# Shaping a nanobody against a DUF4296 domain

The starting design is a nanobody that sits against the helices of a DUF4296 domain-containing protein from Saprospiraceae. All structures and binding outcomes here come from computation, with none measured experimentally.

Target: MKNFYLFFLFFVIVISCNRDQKKVPIQEDMMVNVLTDLYFVEAYFESLSGNLKDSMIAVKKLEVLAKYGLTDSIFNEAGKYYSRNDKLMEQIENKVVEQVDKLIKVDSLKQKN

Starting nanobody: QVQLVESGGGLVQAEGSLRLSCLVSGDVFIIFYLGWYRQAPGKQREFVARIAVGDITVYADSVRGRFTISKDNSKKTLYLQMGSLQPEDTAVYYCRLRSGRSYWGQGTQVTVSS

Here is the predicted structure of the unmutated complex.
Amino acid sequence: MKNFYLFFLFFVIVISCNRDQKKVPIQEDMMVNVLTDLYFVEAYFESLSGNLKDSMIAVKKLEVLAKYGLTDSIFNEAGKYYSRNDKLMEQIENKVVEQVDKLIKVDSLKQKN
Amino acid sequence: QVQLVESGGGLVQAEGSLRLSCLVSGDVFIIFYLGWYRQAPGKQREFVARIAVGDITVYADSVRGRFTISKDNSKKTLYLQMGSLQPEDTAVYYCRLRSGRSYWGQGTQVTVSS
Repeated sequence: MKNFYLFFLFFVIVISCNRDQKKVPIQEDMMVNVLTDLYFVEAYFESLSGNLKDSMIAVKKLEVLAKYGLTDSIFNEAGKYYSRNDKLMEQIENKVVEQVDKLIKVDSLKQKN
Repeated sequence: QVQLVESGGGLVQAEGSLRLSCLVSGDVFIIFYLGWYRQAPGKQREFVARIAVGDITVYADSVRGRFTISKDNSKKTLYLQMGSLQPEDTAVYYCRLRSGRSYWGQGTQVTVSS
């Protein structure tokens, strides 16, 4: 009986770790969040001088990826994965649009003041 | 008021190349993607290629490996480099900007002769 409870607790921990999804480089929910943040990086620099725009966006992209624990290589692999299926990429893009529109509505109310 | 102006279309022989340009003007601070669509006579408008946020490029299967989409943010210009052109690529090519709603250019004619 005592050894059975100890074995059960160990078994539960092992089960929790077995469902690692290695199929996709970045899970859909995280990809949507990453792309949303990258959208706002591009939007932020749209109001600045165009001469340095691309280099500043590139630097900020790496900073965004690092916050999610991602490398440029993993992001490029995920981009390739999602863009191989036009419908799958469209689903991601539509979720990004919805998320951005929600945040911009809040921001536009602030700008009235 | 957003304006999209395509250019670079024309008549080209099969296996030839063209580069299309799309100049984006006006105040747009929400750009989800820029892309190219085309419409041949008697057919529905079809997707060709787009650049989404994060510089992710998406291509229709019919053009993958032959066409390359790119952009130049400093010039506010979207490009489509079309190679290995075939008569079935003949169409009016439209630039599209998606920002919540879509904005379309007036189109540029590409004609590929055999």

Numbering is sequential along each chain, without an antibody scheme. In CDR1, Ile30 and Phe32 rest on target Tyr39. In CDR2, Val53, Ile56 and Val58 cover a hydrophobic stretch including target Leu35, Leu38 and Met89, while Arg50 forms a salt bridge with target Glu93. CDR3's Arg98 hydrogen-bonds to target Asn94.

Each mutant is compared with the parent, the best design so far. Substitutions always refer to the nanobody.

## Y33H/I56V/G100N

Problem: What happens when each CDR receives a substitution?

Solution: The calculation strongly disfavors this mutant. In the parent, Tyr33 lies against target Glu93, Ile56 against target Leu35, Gly79 and Met89, and Gly100 grazes target Val97. Smaller side chains at 33 and 56 might weaken packing, but the mutant cannot be placed reliably and no single substitution can be blamed.

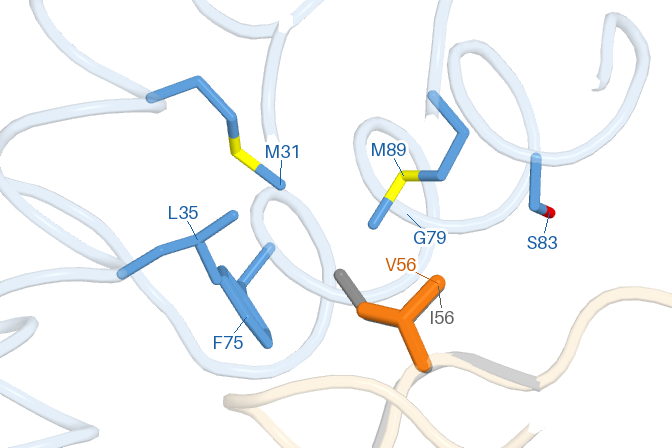
I56V is overlaid on the parent's pose near target Leu35, Gly79 and Met89, with the old side chain gray, the new one orange and target residues blue. In every panel, a dashed line is a polar contact in that particular model; the text follows the consensus of the predictions, so the two can differ.

## R98H

Problem: Can histidine replace arginine in CDR3?

Solution: R98H is strongly disfavored. Arg98 hydrogen-bonds to target Asn94, whereas the mutant finds no dependable placement. Histidine, shorter and mostly neutral, may fall short of that partner.

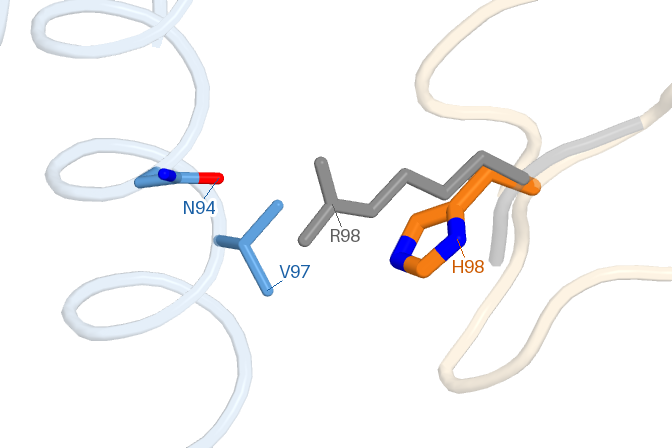
R98H is overlaid on the parent's pose beside target Asn94 and Val97.

## R50K

Problem: Is lysine equivalent to arginine at CDR2 position 50?

Solution: The calculation comes down heavily against lysine. Arg50 lies along target Glu93 and pairs with its charge; with Lys50, the binding mode is uncertain. Since the charge is preserved, arginine's reach and broad hydrogen-bonding tip probably matter.

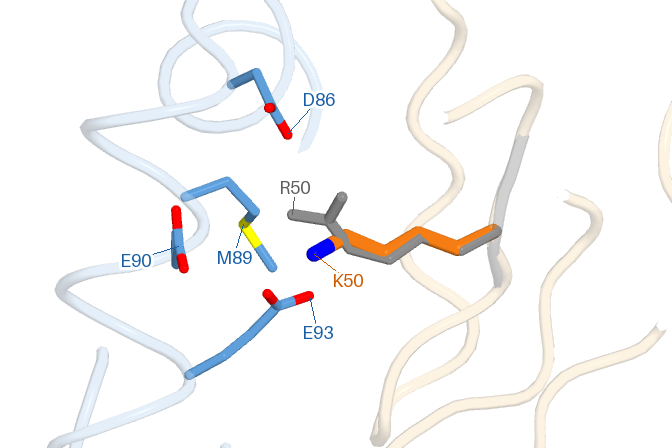
R50K is overlaid on the parent's pose near target Asp86 and Glu93.

## F29R/I56L/V58A

Problem: How does a CDR1 arginine fare alongside two aliphatic substitutions in CDR2?

Solution: The combination is plainly disfavored. Phe29 brushes target Ala43, while Arg29 has no consistent partner. Leu56 keeps target Gly79 and adds Phe75 but leaves Leu35 and Met89, and Ala58 trades target Met89 for Ser83. The Gly54 backbone gains hydrogen bonds to target Glu42 and Lys61, yet the lost hydrophobic coverage may count for more.

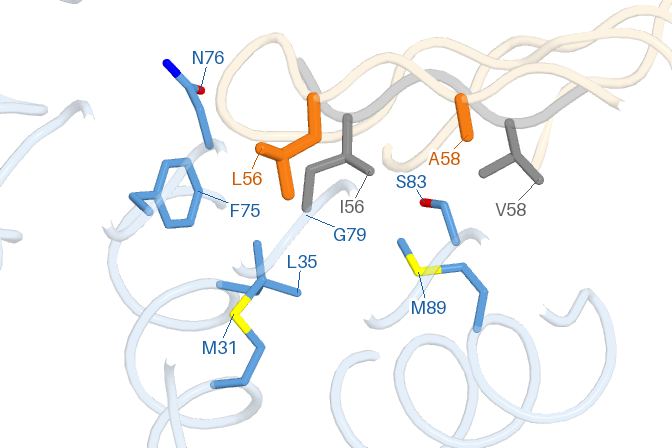
I56L and V58A are shown with target Leu35, Phe75, Ser83 and Met89.

## G54N

Problem: What does asparagine do in place of CDR2's Gly54?

Solution: It is strongly disfavored, leaving the complex poorly defined. Gly54 skims target Leu38, Glu42, Lys61 and Phe75, so a side chain could crowd this spot or alter the loop's turn.

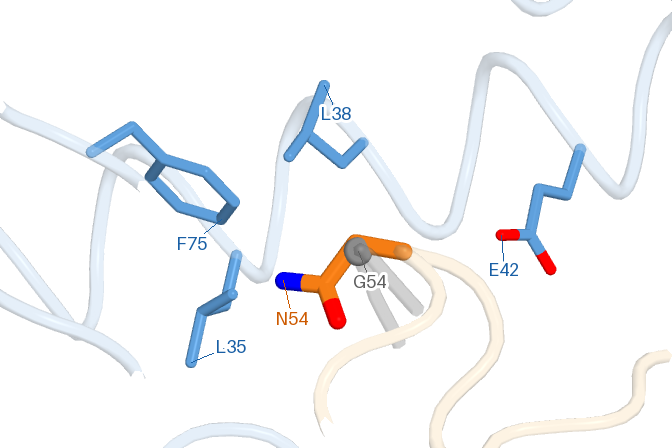
G54N is overlaid on the parent's pose near target Leu38, Glu42 and Phe75.

## V58E

Problem: How does CDR2 position 58 respond to a negative charge?

Solution: The calculation disfavors it by a wide margin. Val58 rests on target Met89, but the mutant has no trustworthy placement. Glutamate is probably ill suited to a greasy contact close to the target's acidic Asp86.

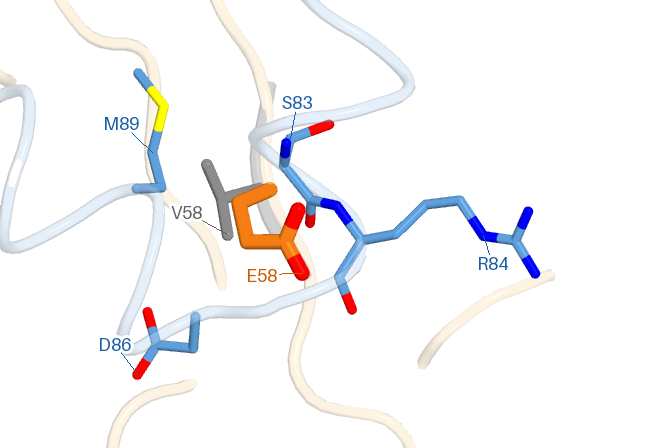
V58E is overlaid on the parent's pose near target Asp86 and Met89.

## I30E/G54V/I56W

Problem: What follows from an acid in CDR1 and extra bulk in CDR2?

Solution: This mutant is strongly disfavored. Glu30 retains isoleucine's contacts with target Tyr39 and Ile104 but brings its charge near target Asp101. Val54 presses on target Leu38, Ile57 and Lys61, Trp56 extends to target Met31, and the nanobody shifts, pairing its Lys71 with target Glu42. Repulsion or displacement could outweigh the added contacts.

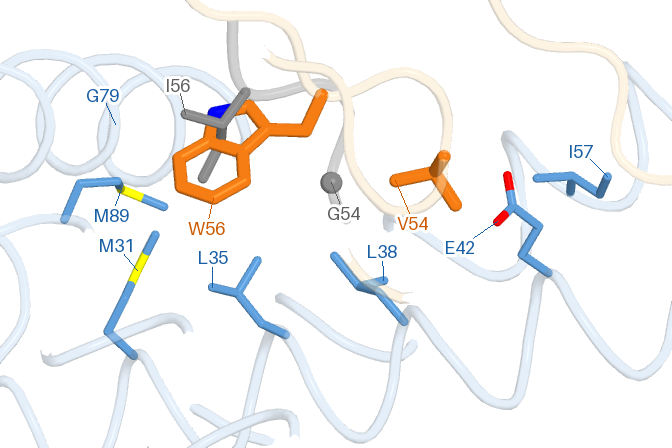
I56W and G54V are shown with target Met31, Leu35, Leu38 and Ile57.

## A52R

Problem: Does arginine suit CDR2 position 52?

Solution: A52R is heavily disfavored. Ala52 sits against target Glu93, which might attract arginine, yet no convincing complex emerges. There may be too little room for a long side chain.

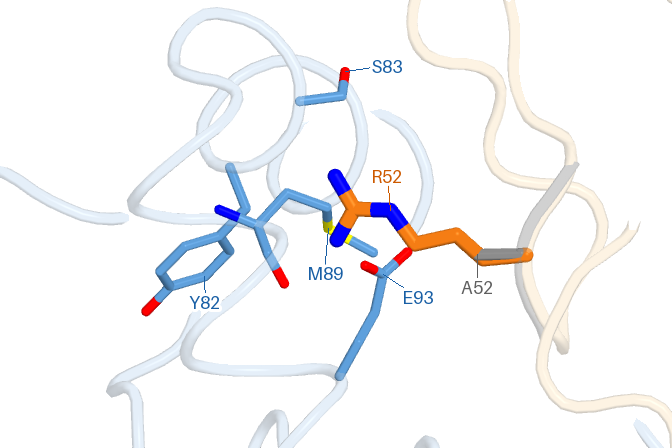
A52R is overlaid on the parent's pose near target Met89 and Glu93.

## F32Y

Problem: What does a hydroxyl on this CDR1 ring do?

Solution: F32Y is favored by the calculation and becomes the parent. The ring stays against target Tyr39, Val97 and Val100, giving up Val96, and its hydroxyl hydrogen-bonds to target Asp101. The Gly54 backbone also bonds to target Glu42. Tyrosine appears to suit a hydrophobic patch with a polar rim.

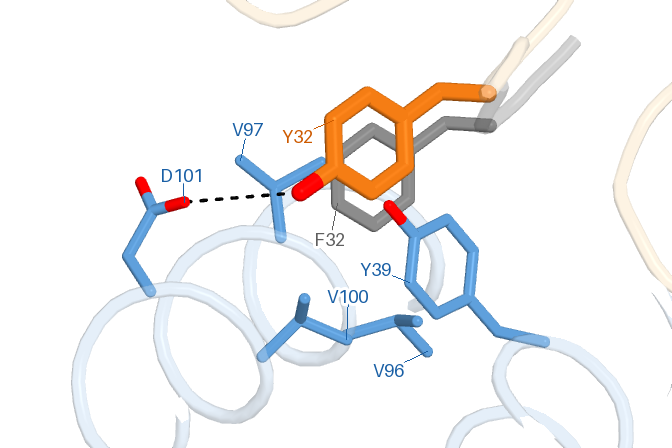
F32Y is shown with target Tyr39, Val97, Val100 and Asp101.

## I30R/Y33A/G100Q

Problem: How do two CDR1 substitutions work with a CDR3 glutamine?

Solution: The calculation favors the trio, which joins Tyr32 in the new parent. Where Ile30 touched target Tyr39, Arg30 forms a salt bridge with target Asp101 and leans on Ile104. Ala33 keeps only a trace of tyrosine's contact with target Glu93, Gln100 just reaches Asp101, and Val53 leaves target Leu38. The salt bridge is a plausible contributor, but no substitution is tested alone.

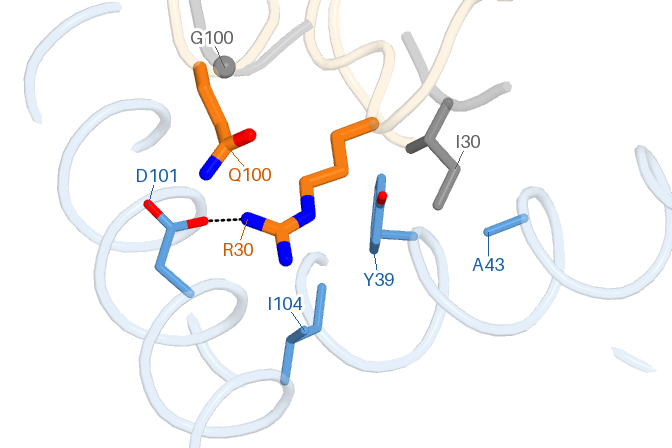
I30R and G100Q are shown with target Tyr39, Asp101 and Ile104.

## R50H

Problem: How does histidine fare at position 50 in this parent?

Solution: It is strongly disfavored. Arg50 now forms salt bridges with target Asp86 and Glu93 and bonds to the Asp86 backbone, whereas His50 only hydrogen-bonds to Glu93. The bonds from Tyr32 to target Asp101 and from framework Arg64 to target Arg84 also vanish. Arg98 pairs with Glu93, apparently without compensating.

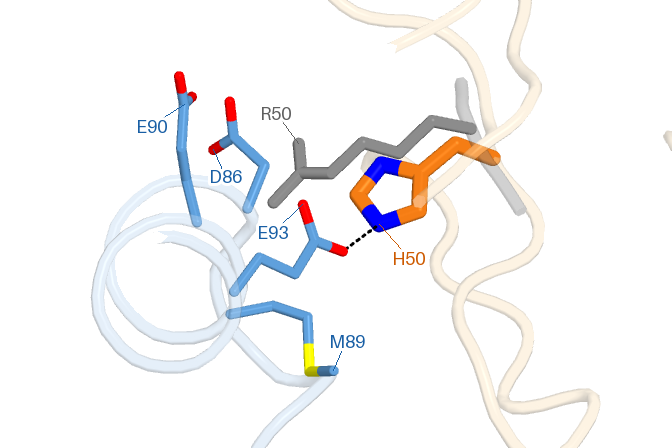
R50H is shown with target Asp86, Met89 and Glu93.

## Y32F

Problem: What happens if position 32 returns to phenylalanine?

Solution: The calculation has no real preference, so the parent stays. Phe32 keeps target Tyr39, Val97 and Val100 but loses the Asp101 hydrogen bond. The hydroxyl may matter less now that Arg30 engages that aspartate.

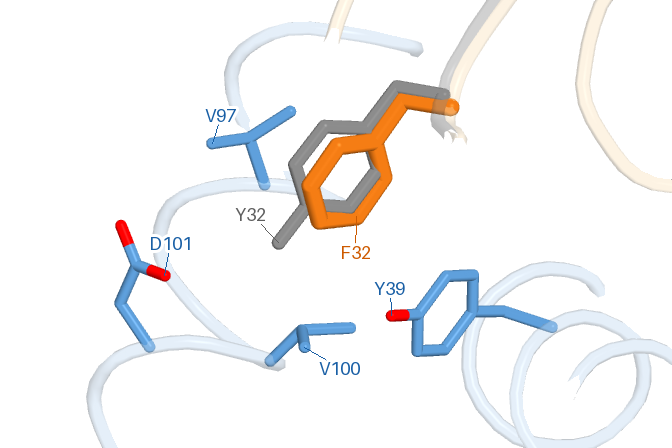
Y32F is shown with target Tyr39, Val97, Val100 and Asp101.

## V53P

Problem: How does proline behave at CDR2 position 53?

Solution: It is neither favored nor disfavored, and is not carried forward. Val53 contacts target Leu35 and Tyr39, while Pro53 meets target Glu93 instead. The contacts do not explain why the exchange is even.

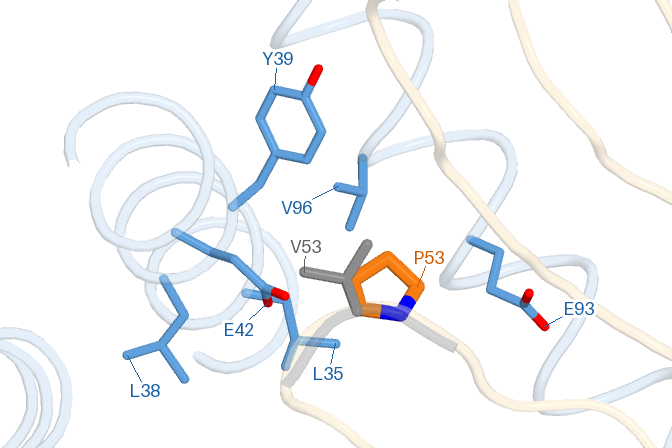
V53P is shown with target Leu35, Tyr39 and Glu93.

## R50A

Problem: What does trimming position 50 to alanine do?

Solution: R50A is sharply disfavored. Ala50 makes no lasting contact, giving up target Asp86 and Glu93, and Arg30 leaves target Ile104. As with histidine, Tyr32 and Arg64 lose their hydrogen bonds while Arg98 pairs with Glu93. Arg50 therefore seems to steady the wider interface.

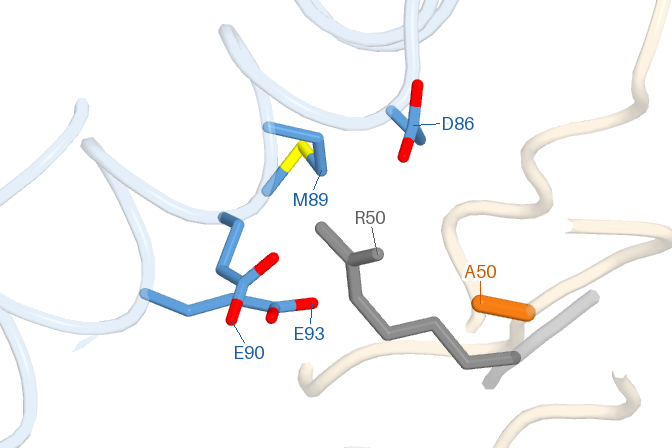
R50A is shown with target Asp86, Met89 and Glu93.

## Y32W

Problem: How does a larger ring fare at position 32?

Solution: The calculation rates it about level with the parent, which is kept. Trp32 covers target Tyr39, Val97 and Val100 as tyrosine does, without bonding to Asp101. Aromatic packing seems to be the main job here.

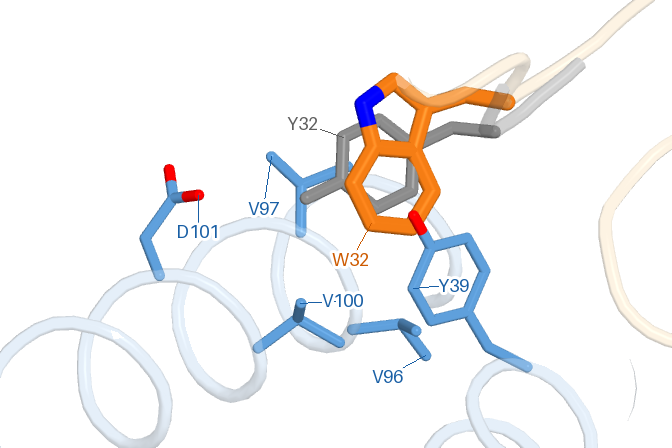
Y32W is shown with target Tyr39, Val97, Val100 and Asp101.

## Y32W/R50N/R98L

Problem: What if tryptophan accompanies substitutions at Arg50 and Arg98?

Solution: The set is strongly disfavored, and its placement is unreliable. The parent's arginines hold target Asp86, Glu93 and Asn94; asparagine is uncharged, and leucine's side chain cannot hydrogen-bond. Because Y32W alone is neutral, losing one or both arginines is the likelier cause.

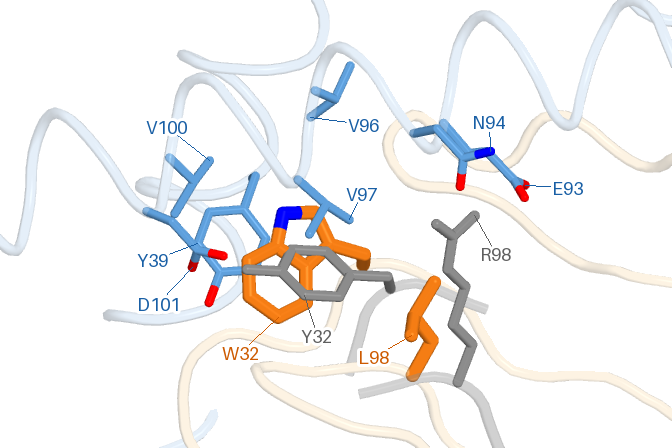
Y32W and R98L are shown with target Tyr39, Asn94, Val97 and Asp101.

## V53P/I56F/V58L

Problem: What comes of reshaping CDR2's hydrophobic face?

Solution: The calculation favors neither design, leaving the parent in place. Pro53 touches target Leu38, Tyr39 and Glu42. Phe56 adds target Met31 and Ala78 to isoleucine's contacts, and Leu58 keeps target Met89 while trading Asp86 for Gly79, Tyr82 and Ser83. The broader packing may be offset by losing the hydrogen bonds from Tyr32 to target Asp101 and from Arg50 to the target Asp86 backbone.

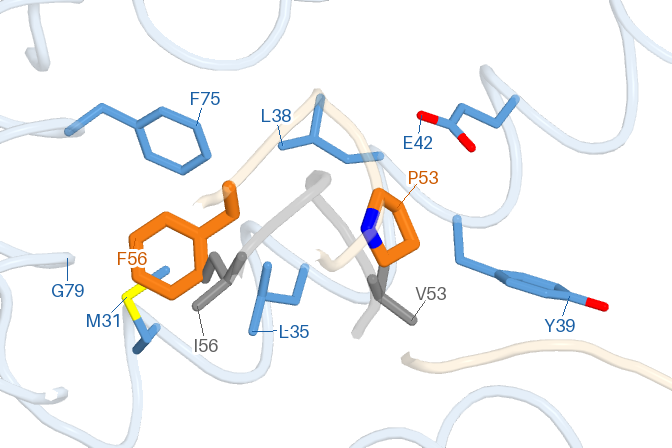
I56F and V53P are shown with target Met31, Leu35, Tyr39 and Phe75.

## What this target wants from a binder

The best design carries I30R/F32Y/Y33A/G100Q. The calculation strongly favors it over the start, and its predicted interface is confident.

Final nanobody: QVQLVESGGGLVQAEGSLRLSCLVSGDVFRIYALGWYRQAPGKQREFVARIAVGDITVYADSVRGRFTISKDNSKKTLYLQMGSLQPEDTAVYYCRLRSQRSYWGQGTQVTVSS

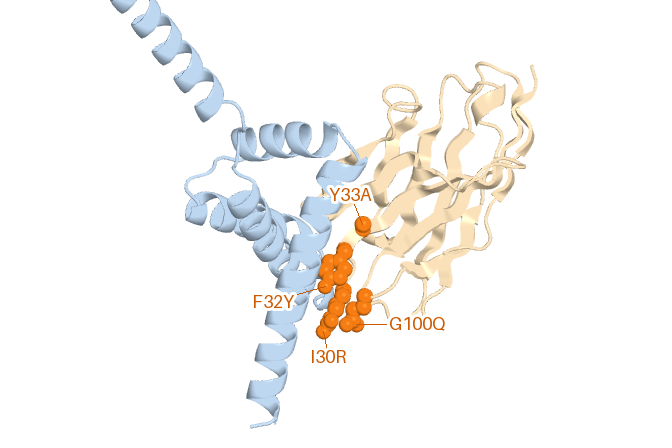
The final complex shows the target in pale blue, the nanobody in pale orange and side chains that differ from the start as orange spheres.

The predictions favor arginine at nanobody position 50, between target Asp86 and Glu93, and at 98, facing target Asn94. They favor an aromatic ring at 32 over target Tyr39, Val97 and Val100, with tyrosine, phenylalanine and tryptophan about equal in the final design. Arg30 complements target Asp101, though its support comes only in combination with Ala33 and Gln100.

In CDR2, the predictions favor keeping Ala52 and Gly54 small, with hydrophobic side chains at 56 and 58 covering target Leu35, Phe75 and Met89. Position 53 accepts valine or proline. They argue against replacing Arg50, even with lysine, against enlarging 52 or 54, and against an acid at 58 or, less certainly, at 30. Extra contacts alone do not ensure better predicted binding.